The target is a thioredoxin family protein from Bacillaceae.

Target sequence: MEPLLVHSLDELETFLASHETKAIYISQENCSVCHALWPQVHPLFEQASIPLAKVDATQVKEIAGKFLVFTVPTIIVLKGDREEIRESRFIQVAKLAEDLRRLSK

Starting minibinder sequence: QSPEEFEEEMAEIAKKDRDKEALIKKAEEFKKYLEEHMENEDDEQQIEFIDEQVKILEEELDQ

Co-folded model of the target and the binder:
């Protein structure tokens, strides 16, 4: 399983423009919770066939203004420009899986 | 107010209102909570992240 790793605004915007339904996982290297949660979340998006990009908030500073993110990890699922799901820090994996299933139907 | 409640309130403002001033105020309240209840390096890193995001947004509001 090979997630897309995003290191710049240009890469982020290319990813977002390439997919109608897609997700971003906003993280940074010194976030232990982010690293622990990632292997629980990534398979859910693969199973749902929703493209997922891992965004390094330290490198993509524009995340603050573009998505109004104040904590990590943050997961945002979009259809077009509309946010369908937003979960931050204390992400309940079972609830996320259920929400992704509903979104796919 | 619990940590989960702070996160939920910020997410709702970001998703529905996108009121940057309200978000900054709530994020600063959460930072103060973390400072008062700091238990580990993850809390310290989160405080630093909030500070950086608030700084970026405040600069955007000044433009």
């Amino acid at each position: 399983m090979e997630p897309l790793l995003v290191h710049s605004l240009d890469e982020l915007e290319t990813f977002l423009a390439s997919h109608e339904t897609k997700a971003i996982y906003i993280s940074q290297e010194n976030c232990s919770v982010c690293h622990a949660l990632w292997p629980q979340v990534h398979p859910l998006f693969e199973q749902a066939s929703i493209p997922l990009a891992k965004v390094d908030a330290t490198q993509v500073k524009e995340i603050a203004g573009k998505f109004l993110v104040f904590t990590v990890p943050t997961i945002i699922v979009l259809k077009g420009d509309r946010e369908e799901i937003r979960e931050s820090r204390f992400i309940q994996v079972a609830k996320l899986a259920e929400d992704l299933r509903r979104l796919s139907k | 107010q619990s940590p989960e409640e702070f996160e939920e309130e910020m997410a709702e403002i970001a998703k529905k209102d996108r009121d940057k001033e309200a978000l900054i105020k709530k994020a600063e309240e959460f930072k103060k909570y973390l400072e008062e209840h700091m238990e580990n390096e993850d809390d310290e890193q989160q405080i630093e992240f909030i500070d950086e995001q608030v700084k970026i947004l405040e600069e955007e509001l000044d433009q």

Every structure and outcome described here reflects a computational prediction of the interface, not a laboratory measurement.

In step 1, the predicted effect of p.Gln53Asn on binding is detrimental relative to the starting design. Binder Gln53, in helix 3, rests against target Ala64 and Phe70 and hydrogen-bonds to the backbone of target Val69. Asparagine keeps these interactions, so the contacts alone do not explain the decline, although its shorter side chain may reach them less comfortably. The starting design remains the incumbent, the best design so far and the basis for the next step.

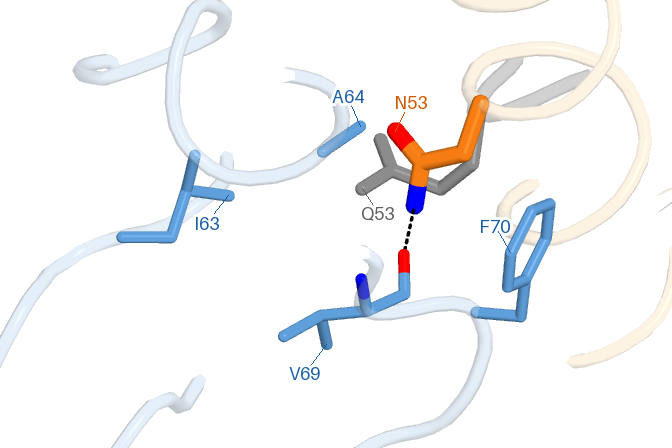
Binder p.Gln53Asn, with the old side chain in gray, the new one in orange, and target Ile63, Ala64, Val69 and Phe70 in blue. Only one of the repeated predictions is pictured each time, with dashes for its possible hydrogen bonds; the discussion ignores those that don't recur across predictions.

In step 2, p.Leu34Val/p.Phe49Ile loses to the incumbent by a wide margin in predicted binding. Binder Leu34, in helix 2, only grazes target Arg89, whereas binder Phe49, in helix 3, nestles among target Gln28, Ala57, Val69, Phe70, Thr71 and Val72. The variant cannot be placed reliably on the target. Branched isoleucine plausibly fits this site less well than a flat aromatic ring, but the mutations are not tested separately.

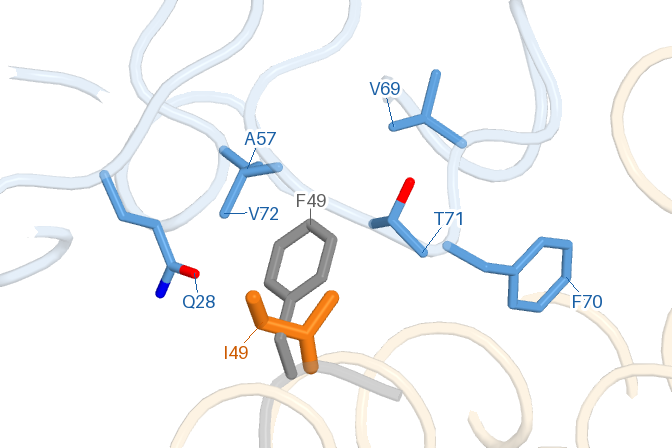
Binder p.Phe49Ile with target Gln28, Ala57 and Val69 through Val72.

When step 3 puts p.Leu34His/p.Gln46Arg into the binder, predicted affinity falls sharply. Binder His34 finds no stable partner on the target. Binder Gln46, in helix 3, lies against target Thr71 and Arg89 and hydrogen-bonds to the Val72 backbone, while arginine keeps only the Arg89 contact and brings like charges together. The salt bridge from binder Asp43 to target Arg89 also disappears, as does the contact of binder Phe30 with target Thr71. Repulsion and the lost backbone bond are likely contributors.

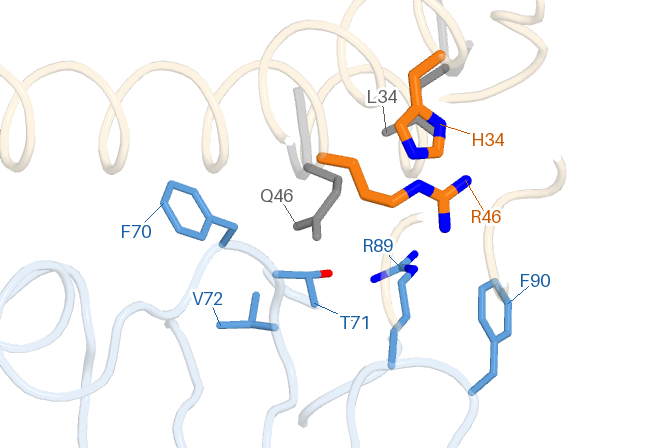
Binder p.Leu34His/p.Gln46Arg with target Phe70, Thr71, Val72, Arg89 and Phe90.

In step 4, p.Phe49Trp/p.Ile50Val is predicted to hinder binding severely. Binder Ile50, next to Phe49 in helix 3, makes only glancing contact with target Phe70 in the incumbent. The variant yields no dependable bound arrangement, so its contacts are unknown. Tryptophan may be too bulky for the phenylalanine site, though a contribution from the smaller valine cannot be excluded.

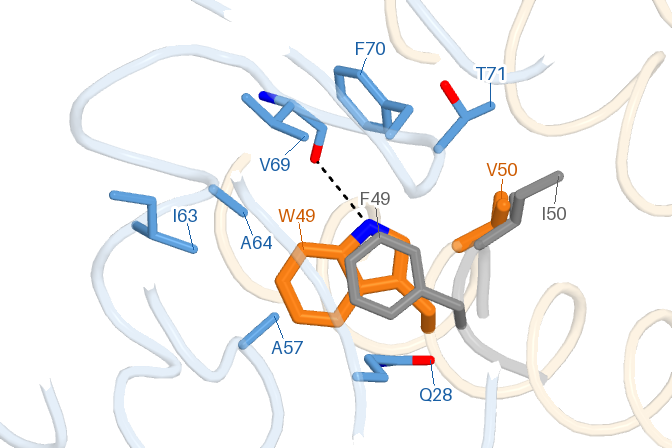
Binder p.Phe49Trp/p.Ile50Val with target residues including Gln28, Ala57, Val69 and Phe70.

In step 5, the p.Ala11Ser/p.Gln53Glu variant is impaired in modelled binding. Binder position 11, in helix 1, touches target Arg86 as either alanine or serine. Binder Glu53 still meets target Ala64 and Phe70, but its hydrogen bond moves from the Val69 backbone to that of Ala64. A charged glutamate side chain cannot donate a hydrogen bond as glutamine can, which may underlie both the shift and the decline.

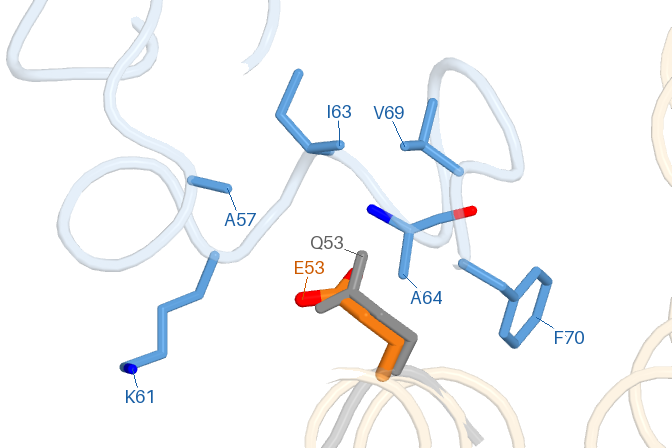
Binder p.Gln53Glu with target residues including Lys61, Ala64, Val69 and Phe70.

For step 6, p.Gln45Leu/p.Gln46Lys, the affinity prediction is a steep decline from the incumbent. Binder Gln45, in helix 3, contacts target Asn30 and hydrogen-bonds to its backbone, much as binder Gln46 bonds to the backbone of target Val72. The variant has no trustworthy placement. Removing both amides and introducing a positive charge near target Arg89 could account for this, in line with step 3.

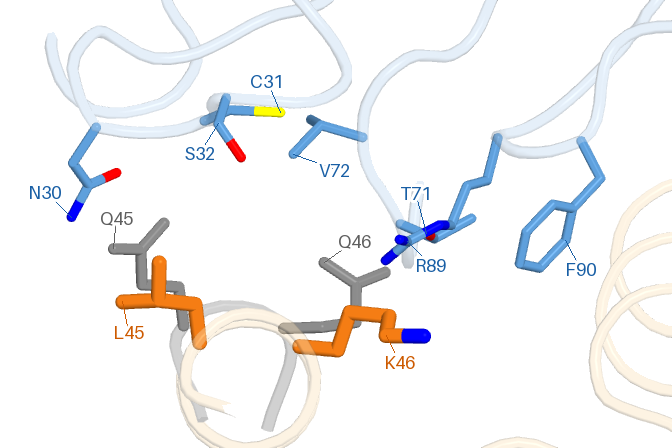
Binder p.Gln45Leu/p.Gln46Lys with target residues including Asn30, Thr71, Val72 and Arg89.

In step 7, the predicted effect of p.Phe30Leu on binding is strongly favorable. Binder Phe30, in helix 2, presses against target Thr71, while leucine only brushes Thr71 and Arg89. Elsewhere, binder Glu7 gains a salt bridge to target Arg89, and binder Gln46 shifts its packing from target Thr71 to Val72. The benefit therefore appears indirect, perhaps arising from how the surrounding polar side chains settle. This variant becomes the incumbent.

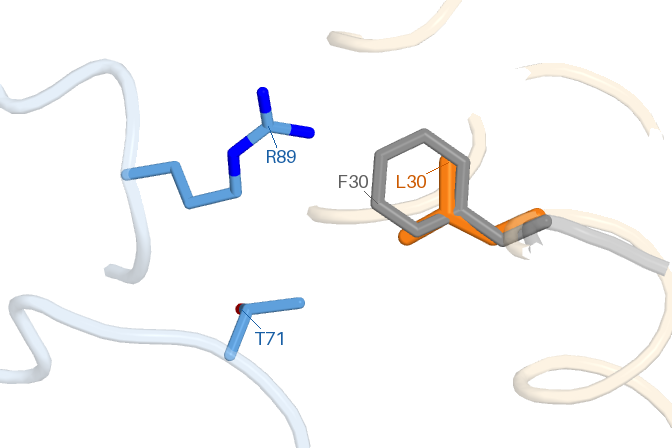
Binder p.Phe30Leu with target Thr71 and Arg89.

In step 8, p.Ala27Trp/p.Asp42Thr loses heavily to the new incumbent in predicted binding. Binder position 27, in helix 2, contacts target Phe70 before and after, but the binder docks differently. Its Asp42, in helix 3, skims target Ser32 and Val33, whereas Thr42 lies against target Phe90. A large indole in place of a methyl group may force the rearrangement, although neither mutation is isolated.

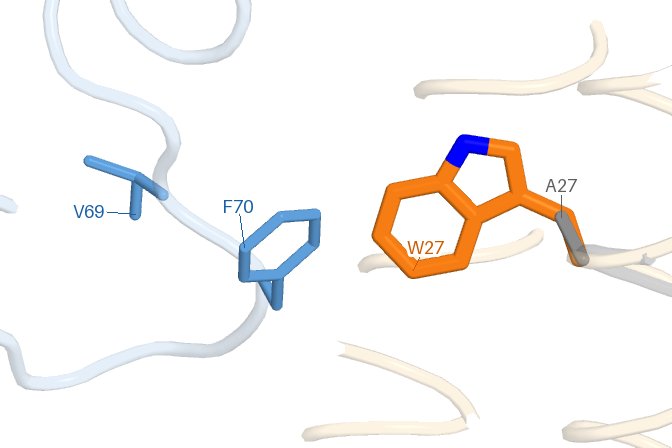
Binder p.Ala27Trp with target Val69 and Phe70, the old binder superimposed on the new pose.

When step 9 puts p.Gln53Asn into the binder, now carrying Leu30, predicted affinity falls again. This time asparagine retains only target Ala64, giving up the Phe70 contact and the hydrogen bond to the Val69 backbone. A decline in both backgrounds suggests that the length of glutamine matters as well as its amide.

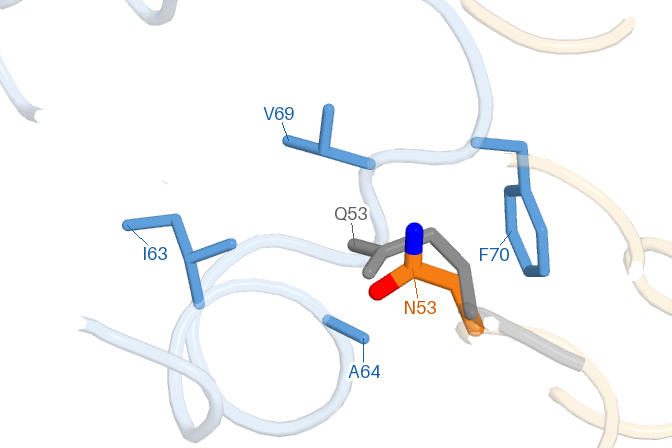
Binder p.Gln53Asn with target Ile63, Ala64, Val69 and Phe70.

In step 10, p.Glu7Thr is predicted to hinder binding. Binder Glu7, in helix 1, lies along target Thr71, Ser88, Arg89 and Phe90, with a hydrogen bond to Thr71 and a salt bridge to Arg89. Threonine, short and uncharged, scarcely reaches these residues, which probably explains the loss. Packing also shifts along helix 3, where binder Ile50 leaves target Thr71.

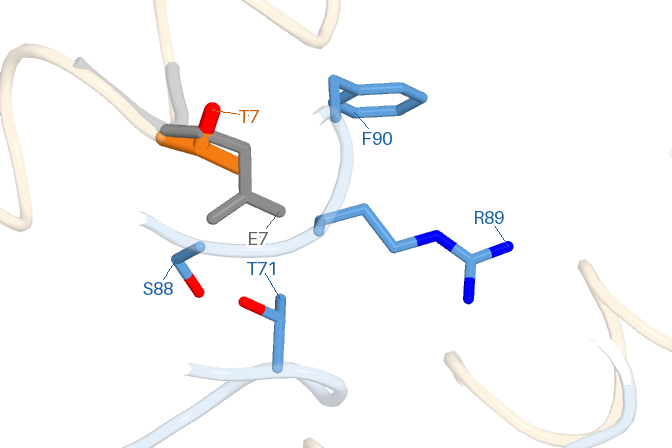
Binder p.Glu7Thr with target Thr71, Ser88, Arg89 and Phe90.

In step 11, the p.Glu7Gln/p.Glu60Ala variant is greatly impaired in modelled binding. Binder Gln7 preserves the hydrogen bond and packing with target Thr71, but loses the Arg89 salt bridge and the contacts from Ser88 to Phe90. In helix 3, binder Glu60 has only a marginal contact with target Gly65, and alanine has no persistent one. The missing charge at position 7 is a plausible cause, though position 60 may share responsibility.

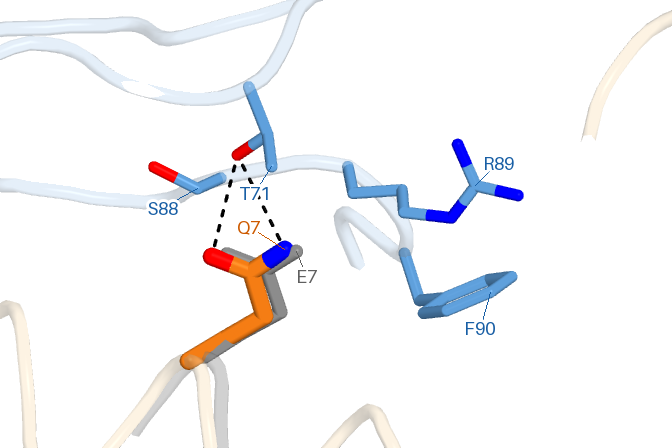
Binder p.Glu7Gln with target Thr71, Ser88, Arg89 and Phe90.

For step 12, p.Ala27Leu/p.Phe49Leu, computed affinity shows a large decline from the incumbent. Binder Ala27 and Phe49 both adjoin target Phe70, and the mutations enlarge the first while removing the aromatic ring of the second. No reliable complex emerges. Either change could spoil the fit around Phe70, consistent with the earlier variants at these positions.

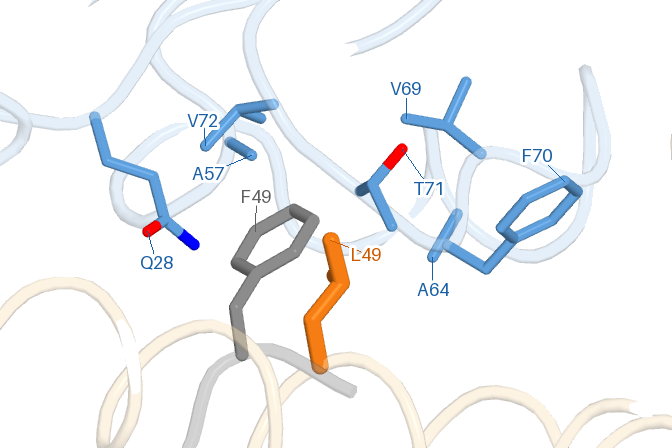
Binder p.Phe49Leu with target residues including Gln28, Ala57, Phe70 and Val72.

In step 13, the predicted effect of p.Gln45Ala/p.Glu52Gln on binding is roughly neutral. Binder Ala45 still touches target Asn30, while neutralizing binder Glu52, in helix 3, removes its salt bridge to target Lys61. Binder Phe49 loses target Gln28, and binder Asp42 gains hydrogen bonding to target Ser32. Either the lost interactions matter little or the new ones offset them. The incumbent is retained.

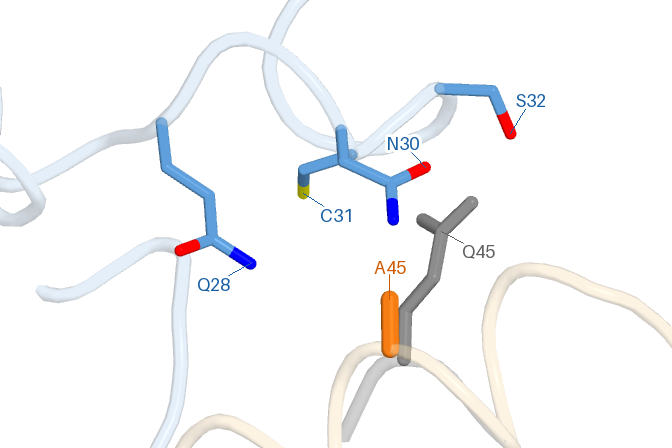
Binder p.Gln45Ala with target Gln28, Asn30, Cys31 and Ser32.

In step 14, p.Gln45Met/p.Leu57Val about ties with the incumbent in predicted binding. Binder Met45 extends the contact with target Asn30 to Cys31 and Val72. At binder position 57, in helix 3, valine keeps target Phe70 but exchanges Leu68 for Ala64, and neighboring binder Ile56 loses target Lys61. Gains and losses may cancel, and neither mutation is carried forward.

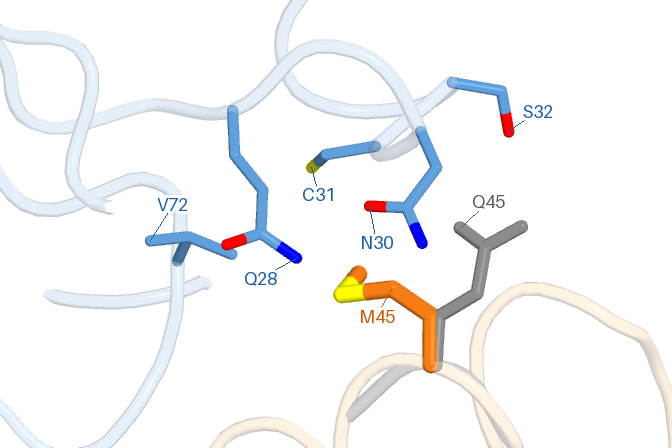
Binder p.Gln45Met with target Gln28, Asn30, Cys31, Ser32 and Val72.

When step 15 puts p.Lys20Met into the binder, predicted affinity falls. Binder Lys20, in helix 2, leans on target Leu68, which methionine hardly touches. New contacts appear elsewhere, including binder Ile24 with target Phe70, so the contacts do not clearly explain the outcome. A more hydrophobic side chain beside a target leucine does not guarantee closer packing.

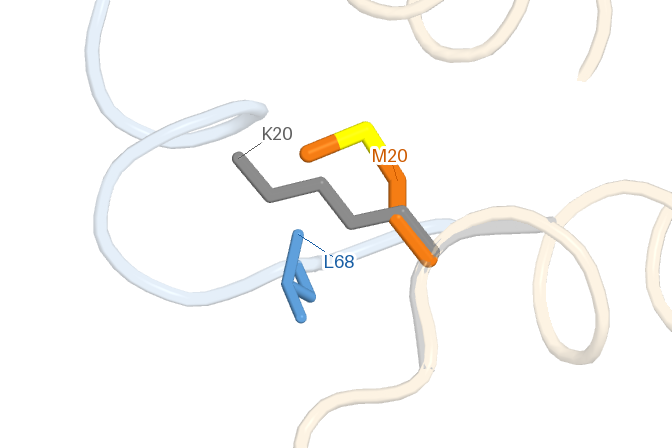
Binder p.Lys20Met with target Leu68.

In step 16, p.Leu23Ala/p.Leu30Tyr is predicted to help binding. In helix 2, binder Ala23 keeps target Phe70 but relinquishes Leu68, as do binder Arg18 and Lys20 in the case of Leu68. Binder Tyr30 sits against target Thr71 and hydrogen-bonds to Arg89, which the side chains of leucine and phenylalanine cannot do. Binder Asp42 gains a salt bridge to target Arg89 as binder Glu7 loses its own, and binder Gln45 bonds to the backbone of target Ser32. The reorganized polar network may supply the gain, but neither mutation can be credited alone. Both pass into the new incumbent.

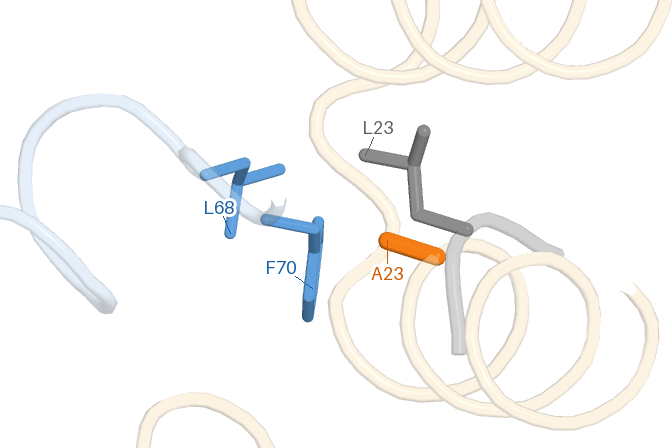
Binder p.Leu23Ala with target Leu68 and Phe70.

In step 17, the p.Leu57Val variant is impaired in modelled binding. Binder Leu57 spans target Ala64, Leu68 and Phe70, and the shorter valine again misses Leu68. Helix 1 contacts change too: binder Glu4 leaves target Phe90, and binder Glu7 moves from target Thr71 toward Ser88 and the like-charged Glu87. The tolerance of valine in step 14 may reflect compensation by binder Met45, or the fuller coverage of target Leu68 in that background.

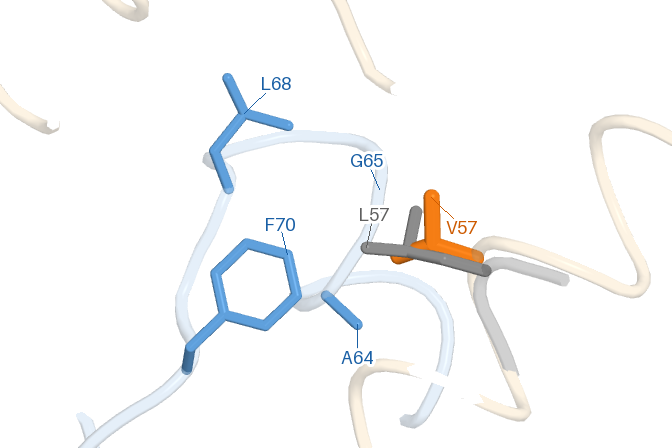
Binder p.Leu57Val with target Ala64, Gly65, Leu68 and Phe70.

The best design overall is the incumbent from step 16, which differs from the start by p.Leu23Ala/p.Phe30Tyr. Its predicted binding is far better than that of the starting design, and its interface is modelled with confidence.

Final sequence: QSPEEFEEEMAEIAKKDRDKEAAIKKAEEYKKYLEEHMENEDDEQQIEFIDEQVKILEEELDQ

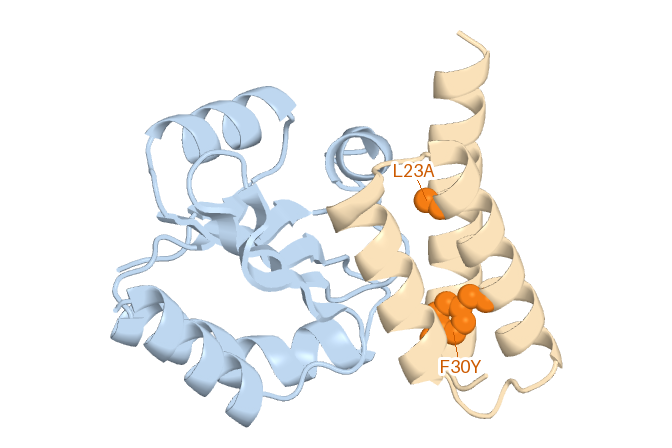
The final complex, with the target in pale blue, the binder in pale orange and the side chains that differ from the start as orange spheres.

The predictions favor a binder that fits closely around the target loop from Leu68 to Val72. The nonpolar part of that fit uses phenylalanine at binder position 49, leucine at 57 and small alanines at 23 and 27, with binder Ile50 and Val54 also meeting target Phe70. Glutamines at binder positions 46 and 53 provide amides long enough to bond to the loop's backbone. Around target Thr71 and Arg89, the favored partners are acidic or hydrogen-bonding: binder Glu7, Asp42, Asp43 and Tyr30. At position 30, leucine is preferred to phenylalanine, and tyrosine does better still when accompanied by Ala23. Binder positions 45 and 52 appear more permissive.

The predictions disfavor shortening binder Gln53, shortening Leu57 in the final design, and replacing Glu7 with threonine or Lys20 with methionine. On the less direct evidence of paired mutations, they also argue against a positive charge at position 46, a negative charge at 53, a neutral amide at 7, bulk at 27, and isoleucine, leucine or tryptophan in place of Phe49.